Client: What chemical problem does this site on GlcNAc-PI de-N-acetylase from Bacteroidota pose?

Consultant: Its helices and neighbouring strands mix greasy side chains with charged ones, so a binder must cover the former without stranding the latter. Structures and binding effects here all come from computer modelling, not measurement.

Client: The target sequence is: MNEPLKLYILSPHIDDAAFGLALTISKCANNNIPVTIINCFTVTKWTAIPVENKETIAVSLLRKSEDAAFYKTLNENIKIVNLDLLDAPLRNGYIFQEQPFQQNELDLIEELKNLLEQMVDGLLLCPLGIGSHIDHAICRAAAVKLYDKTDVLFYEDLPYAKRISHQQLELHVKKLEEDLGVSLVNNTDGLLNCNIDKEQAIRLYKSQMNEEISSEIIAHLNDLKGERIWSEETLLNKLRTALQK

The starting minibinder, which receives the mutations, is: DDEDEKLKLNKVLFVDTITFDDDVDRYYIYINDKRYIFVTERVDLETFKIIEEVREEINDKDDAIKFLKDIFDKYFSDFDFKKLFKLRLKRLK

Here is the predicted structure of the unmutated complex.
């Protein structure tokens, strides 16, 4: 008897899982696969679009409300967990990783790893870490620390993955393969018959969506004809089999 | 800004959402000098404007922990959320 599949998606910030995986999430949920979105750094002041109240609590709550509205349009049974960790600007004032992890970041990685270990009892889909954003890197580092205990897959960070060449992405994946000691494959098949318009749906993140970001996300979707996920082959086959039924 | 600095010195401990039909309820705790302000905001999902806001102030830490536990048990009774709640409680102390 096959164990039922469960999917946990690690989203460094509110919107990252949706940008990378809107169609995948919709298809999984509509095939009765339990989906839990784990948003990590949900205490934030960041908006891409000016908002009326710019205070940190107000922005954090606004973005959580946008996220709730988004997932409700996909499927009412999608669960959202917000960890309420401070985002990079609030912690250190910098966003991009230009040096090895500092001690406070190593401590965060361990804290996040311990939280995930307690919550995740299924497939863990985490960011590939494209674009050097320190919060994405922390999330991937935490998931990698669980690799021997947890089935881990990787999604492409958007819009960042659109902003690098195919060669740069392959080099990034090759480095990850070396660090893990495994071979990673990819697949975009099985998303062709999704019943949502990704371009329309992601605009529910009104505080974050401008034309440049929207066009980059949709261009990447069109270039790949889907949403690309990297993992060991057996895990991708497990996910694909569940989505075909 | 002074409000941003005040926020960094005063912790938001618990923030969550519960989705109902056409609205979402939001919860947070603001902590300043052992004052615990529990805020519930009902928000329109189409406009993201606050429809209703209720604030409660609790000045005793043990009472605040009990209040938060009662809210969590009422809304978040599954196993995974109970583990997350315990970890959040450690940050409250």
């Amino acid at each position: 008897m096959n164990e039922p599949l469960k999917l946990y998606i690690l989203s460094p910030h509110i919107d990252d899982a949706a940008f990378g995986l809107a169609l995948t999430i919709s298809k999984c949920a509509n095939n009765n696969i339990p989906v839990t979105i784990i948003n990590c750094f949900t205490v934030t002041k960041w908006t891409a679009i000016p908002v009326e109240n710019k205070e940190t609590i107000a922005v954090s709550l606004l973005r959580k409300s946008e996220d709730a509205a988004f997932y409700k349009t996909l499927n009412e049974n999608i669960k959202i967990v917000n960890l309420d960790l401070l985002d990079a600007p609030l912690r250190n004032g910098y966003i991009f990783q230009e040096q090895p992890f500092q001690q406070n970041e190593l401590d965060l990685i361990e804290e996040l790893k311990n939280l995930l270990e307690q919550m995740v009892d299924g497939l863990l889909l985490c960011p590939l870490g494209i674009g050097s954003h320190i919060d994405h890197a922390i999330c991937r580092a935490a998931a990698v620390k669980l690799y021997d205990k947890t089935d881990v897959l990787f999604y492409e960070d958007l819009p960042y993955a659109k902003r690098i060449s195919h060669q740069q992405l392959e080099l990034h994946v090759k480095k990850l393969e070396e660090d893990l000691g495994v071979s990673l494959v990819n697949n975009t098949d099985g998303l062709l018959n999704c019943n949502i318009d990704k371009e329309q749906a992601i605009r529910l993140y009104k505080s974050q969506m401008n034309e440049e970001i929207s066009s980059e996300i949709i261009a990447h979707l069109n270039d790949l004809k889907g949403e690309r996920i990297w993992s060991e082959e057996t895990l991708l086959n497990k996910l694909r089999t569940a989505l075909q039924k | 800004d002074d409000e941003d600095e005040k926020l960094k010195l005063n912790k938001v401990l618990f923030v969550d959402t519960i989705t109902f039909d056409d609205d979402v309820d939001r919860y947070y705790i603001y902590i300043n000098d052992k004052r615990y302000i529990f805020v519930t905001e009902r928000v329109d999902l189409e406009t993201f404007k606050i429809i209703e806001e209720v604030r409660e102030e609790i000045n005793d830490k043990d009472d605040a922990i009990k209040f938060l536990k009662d809210i969590f048990d009422k809304y978040f009774s599954d196993f995974d959320f109970k583990k997350l709640f315990k970890l959040r409680l450690k940050r409250l102390k």

What about p.Asp21Glu with p.Glu46Ser?

Consultant: These loop residues make backbone hydrogen bonds to the target's Lys72 and Lys206, respectively. The variant scores below the starting design, which remains the incumbent. No reliable binding geometry emerges, so neither mutation can be singled out.

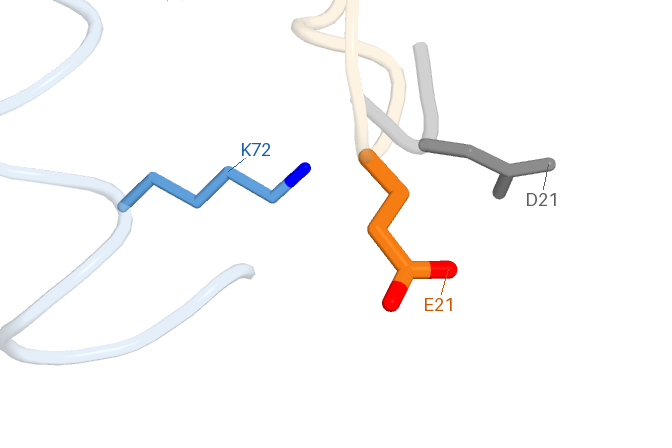
The p.Asp21Glu mutation overlaid on the earlier pose by target Lys72, with the old side chain gray, the new orange and target residues blue. Here and below, any dashes link polar atoms that lie close in one sampled model; the text goes by what most predictions agree on, which may be fewer bonds.

Client: And p.Phe48Leu with p.Lys83Arg?

Consultant: Loop residue Phe48 lies against the target's Leu62, Ser65, Glu66, Ala69 and Lys206; helical Lys83 meets its Gln118. The pair is predicted to be deleterious. Its placement is uncertain; leucine may cover less than the ring, but the mutations are confounded.

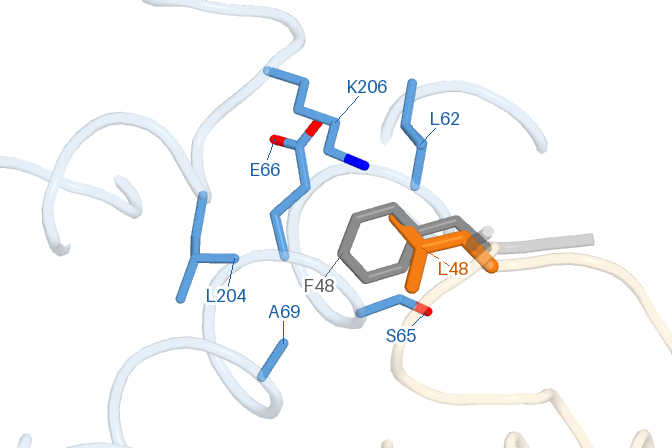
The p.Phe48Leu mutation near target Leu62, Ser65, Glu66 and Ala69.

Client: How does p.Arg88Lys fare?

Consultant: From the third helix, Arg88 forms a salt bridge with the target's Asp84 and a hydrogen bond to its Asn82 backbone. Lysine outperforms arginine in silico and is carried forward. The bridge survives, but the hydrogen bond goes, as does one from binder Arg91 to target Leu83. Those losses leave the gain unexplained.

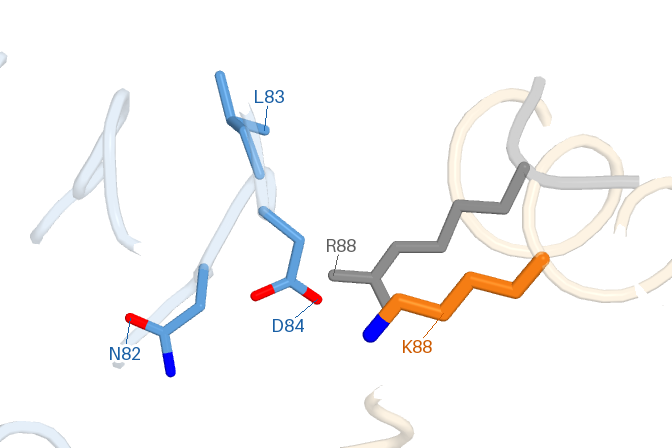
The p.Arg88Lys mutation beside target Asn82, Leu83 and Asp84.

Client: What about p.Thr17Ala with p.Asp21Gly?

Consultant: Thr17, in the first strand, rests on the target's Lys64, while Asp21 bonds to its Lys72. This variant scores far below the incumbent and has no dependable pose. Both replacements remove side-chain atoms and could loosen the strand and following loop.

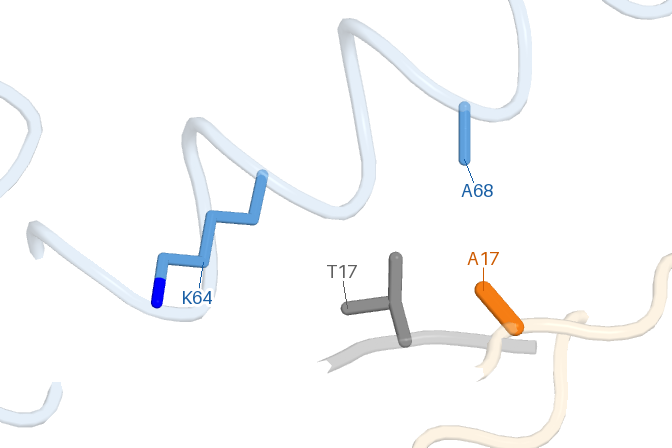
The p.Thr17Ala mutation overlaid on the earlier pose, near target Lys64 and Ala68.

Client: And p.Asp4Leu with p.Val15Phe?

Consultant: Neither Asp4, in the first helix, nor Val15, in the first strand, consistently touches the target. Together the mutations underperform in silico. Leu4 stays clear, while Phe15 reaches the target's Val43, Ser60, Leu61, Lys64 and Asp84. Binder Phe14 loses target Val43, Ile57 and Asp84, suggesting that the rings compete, and binder Lys88 approaches the similarly charged target Lys64.

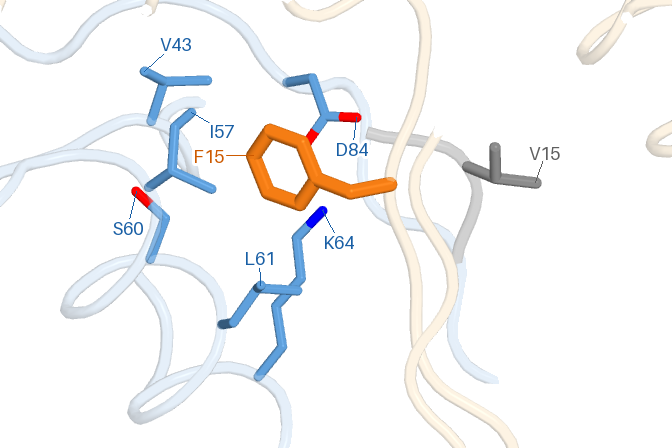
The p.Val15Phe mutation among target Val43, Ile57, Ser60, Leu61, Lys64 and Asp84.

Client: What does p.Asp16Glu do?

Consultant: Asp16 hydrogen-bonds from the first strand to the target's Asn82. Lengthening it is predicted to be deleterious. Glutamate keeps the bond, but binder Thr19 loses target Lys72, so the extra methylene may disturb the strand's seating.

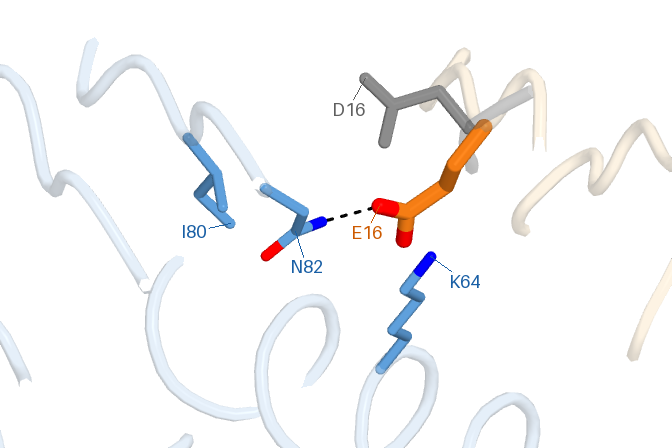
The p.Asp16Glu mutation near target Lys64, Ile80 and Asn82.

Client: How about p.Phe20Glu with p.Arg26Gln?

Consultant: Loop residue Phe20 grazes the target's Lys72. Arg26, in the second strand, lies on its Leu61 and hydrogen-bonds to that backbone and to Ser65. The pair underperforms heavily in silico, with no trustworthy pose. Glutamine may lack arginine's reach, though replacing a ring with a charge could also matter.

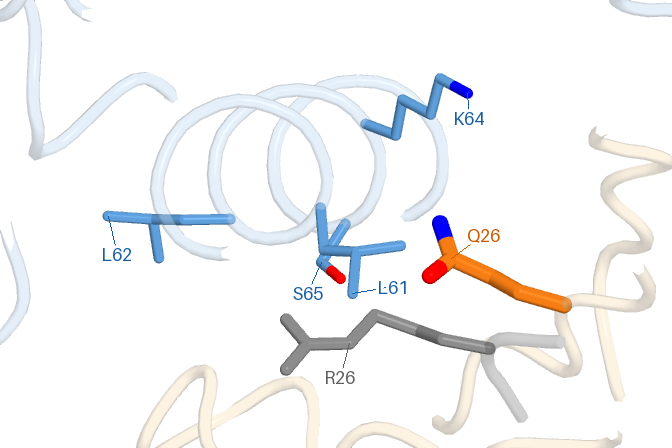
The p.Arg26Gln mutation beside target Leu61, Leu62, Lys64 and Ser65.

Client: And p.Asp4Leu with p.Thr19Ala?

Consultant: Asp4 has no regular partner; Thr19, in the first strand, touches the target's Lys72. This variant scores far above the incumbent and replaces it. Leu4 remains unengaged, while Ala19 contacts target Ala68 and Lys72. Binder Asp21 trades its backbone bond to Lys72 for a salt bridge, and binder Asp16 and Arg26 lose their hydrogen bonds to target Asn82 and Leu61. A small methyl group may let the strand settle closer, but neither mutation is isolated.

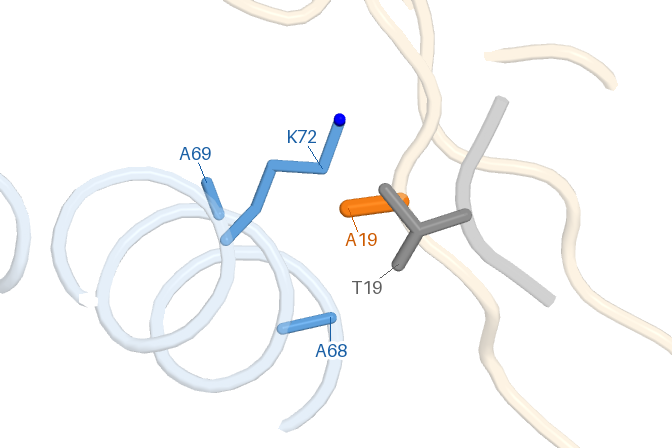
The p.Thr19Ala mutation facing target Ala68, Ala69 and Lys72.

Client: What about p.Lys83Ile?

Consultant: Lys83 now only brushes the target's Gln118. The mutation is predicted to be neutral, so the incumbent stays. Isoleucine contacts target Gln118 and Met119, while binder Leu84 switches from target Leu83 to Val81. Extra grease here apparently adds little.

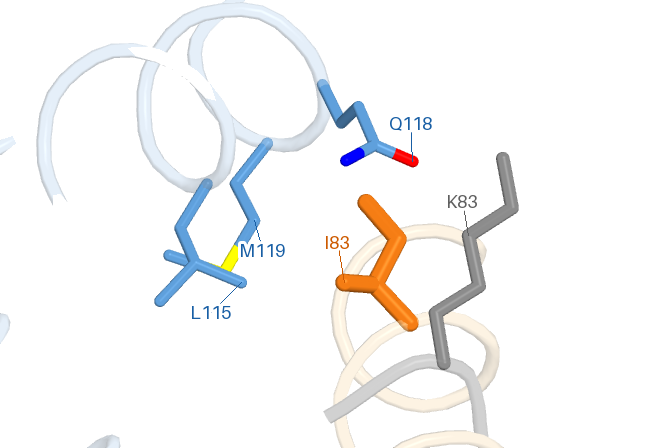
The p.Lys83Ile mutation near target Leu115, Gln118 and Met119.

Client: And p.Thr17Ala alone?

Consultant: Thr17 currently sits against the target's Lys64 and Ser65. Alanine scores far below it. Only the Lys64 contact remains, although binder Asp16 regains its bond to target Asn82. Threonine probably fills the space better, and its branched side chain suits a strand.

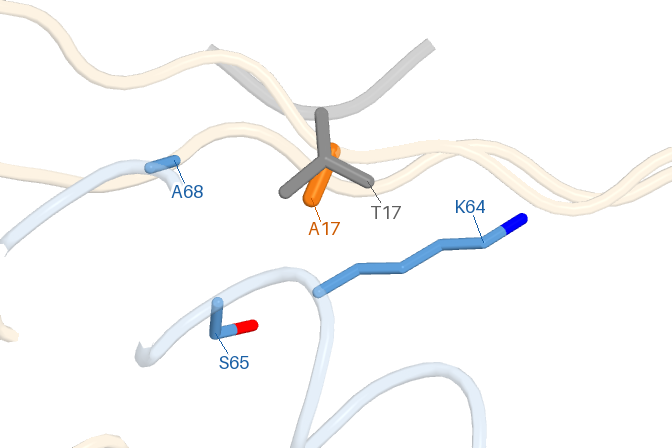
The p.Thr17Ala mutation beside target Lys64, Ser65 and Ala68.

Client: How do p.Phe76His and p.Phe79Glu fare together?

Consultant: Phe76, in a loop, and Phe79, in the third helix, have no persistent target contacts. The pair is predicted to be beneficial and becomes the incumbent. Neither polar replacement engages the target. Binder Leu84 gains target Val81, but that also happens with the neutral p.Lys83Ile, so the contacts offer little explanation.

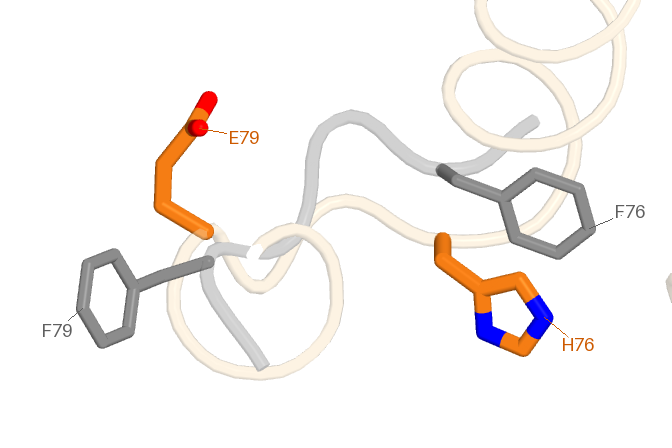
The p.Phe76His and p.Phe79Glu mutations, with no target residue close enough to draw.

Client: What about p.Asp80Ile with p.Lys83Ile?

Consultant: In the third helix, Asp80 sits near the target's likewise negative Asp121; Lys83 now lacks a steady partner. The variant scores far below the incumbent and cannot be placed confidently, despite removing that apparent repulsion. Since p.Lys83Ile is neutral in an earlier background, suspicion falls on position 80 or the combination.

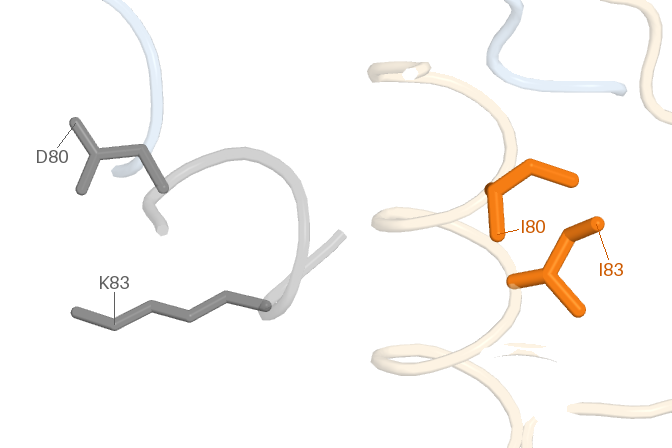
The p.Asp80Ile and p.Lys83Ile mutations overlaid on the earlier pose, with no target residue close enough to draw.

Client: And p.Asp16Glu on this incumbent?

Consultant: Asp16 here holds no lasting target contact. Glutamate is predicted to be strongly deleterious, and the pose becomes uncertain. Both backgrounds thus favor aspartate, perhaps through strand geometry rather than any bond to the target.

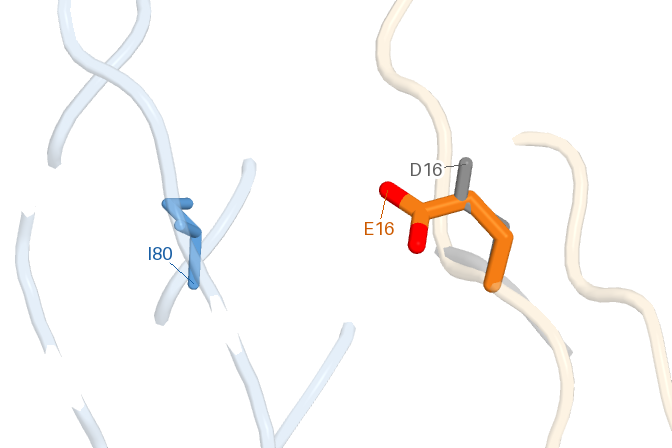
The p.Asp16Glu mutation near target Ile80.

Client: What about p.Val15Phe by itself?

Consultant: Val15 still makes no consistent target contact. Phenylalanine underperforms badly in silico, with no convincing pose. The ring alone therefore suffices for a predicted loss, possibly by competing with binder Phe14.

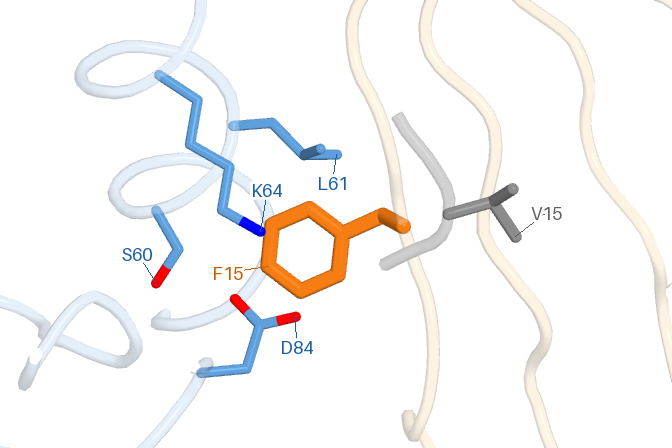
The p.Val15Phe mutation near target Ser60, Leu61, Lys64 and Asp84.

Client: And p.Val15Phe with p.Asp16Glu?

Consultant: Neither original residue steadily engages the target. The combination scores far below the incumbent. Its placement is unresolved, and neither enlargement appears to compensate for the other.

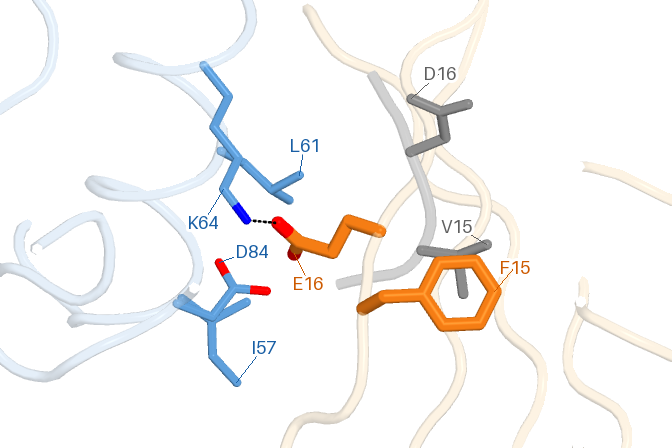
The p.Val15Phe and p.Asp16Glu mutations near target Ile57, Leu61, Lys64 and Asp84.

Client: How about p.Glu41Trp with p.Leu45Ile?

Consultant: Glu41, in the third strand, skims the target's Leu61; loop residue Leu45 rests on its Ala69. A large deleterious effect is predicted. The binder shifts: Trp41 meets target Ile57, Ile45 loses steady contact, and binder Leu9, Val12 and Phe14 leave target Thr56, Ile57 and Val43, respectively. Binder Val12 and Val15 find new partners, apparently without compensating. Either tryptophan's bulk or isoleucine's branching could be responsible.

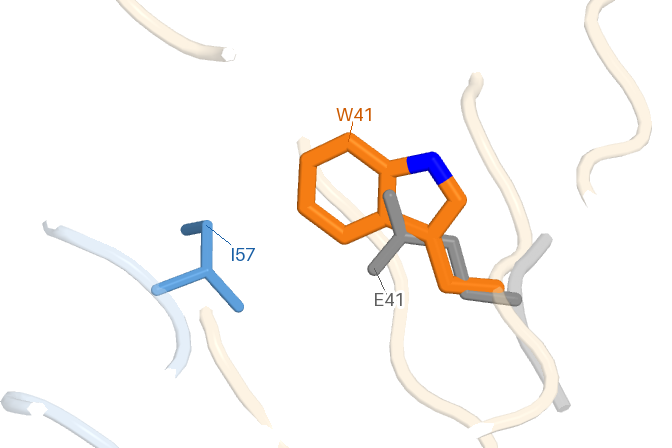
The p.Glu41Trp mutation by target Ile57, with the old binder overlaid on the new pose.

Client: Which design comes out best?

Consultant: The one carrying p.Asp4Leu, p.Thr19Ala, p.Phe76His, p.Phe79Glu and p.Arg88Lys. It scores far above the start, with a confidently predicted interface. Its sequence is: DDELEKLKLNKVLFVDTIAFDDDVDRYYIYINDKRYIFVTERVDLETFKIIEEVREEINDKDDAIKFLKDIFDKYHSDEDFKKLFKLKLKRLK

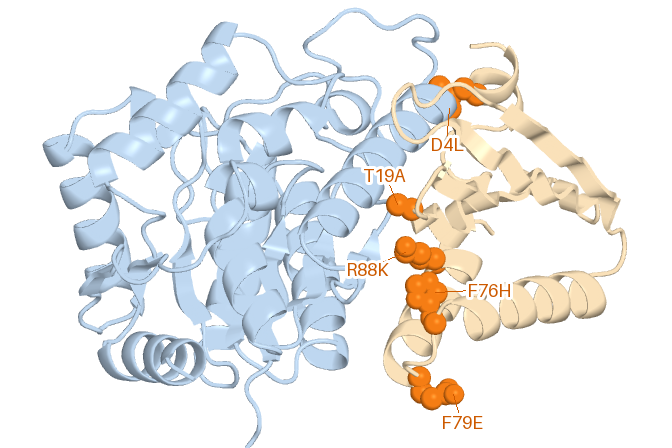
The final complex, with the target pale blue, the binder pale orange and side chains differing from the start as orange spheres.

Client: So what does this target want from a binder?

Consultant: The predictions favor hydrophobic coverage with well-placed charges. In the model, binder Phe14 covers target Val43, Ile57 and Leu61, supported by Val12, Tyr28 and Tyr30. Binder Phe48 covers target Leu62 and Ala69, Arg26 reaches target Ser65, and Phe81, Leu84 and Leu87 extend the packing. Binder Asp21, Asp78 and Lys88 pair with target Lys72, Lys79 and Asp84, respectively. Single mutations support threonine at binder position 17 and lysine at 88; a small residue at 19 and polar ones at 76 and 79 are favored only as parts of pairs.

The predictions argue against enlarging binder Val15 or Asp16 and against trimming Thr17, and, less specifically, against the pairs that alter Arg26, Glu41, Phe48 or Asp80. New contacts alone do not assure better predicted binding, especially when they displace existing ones.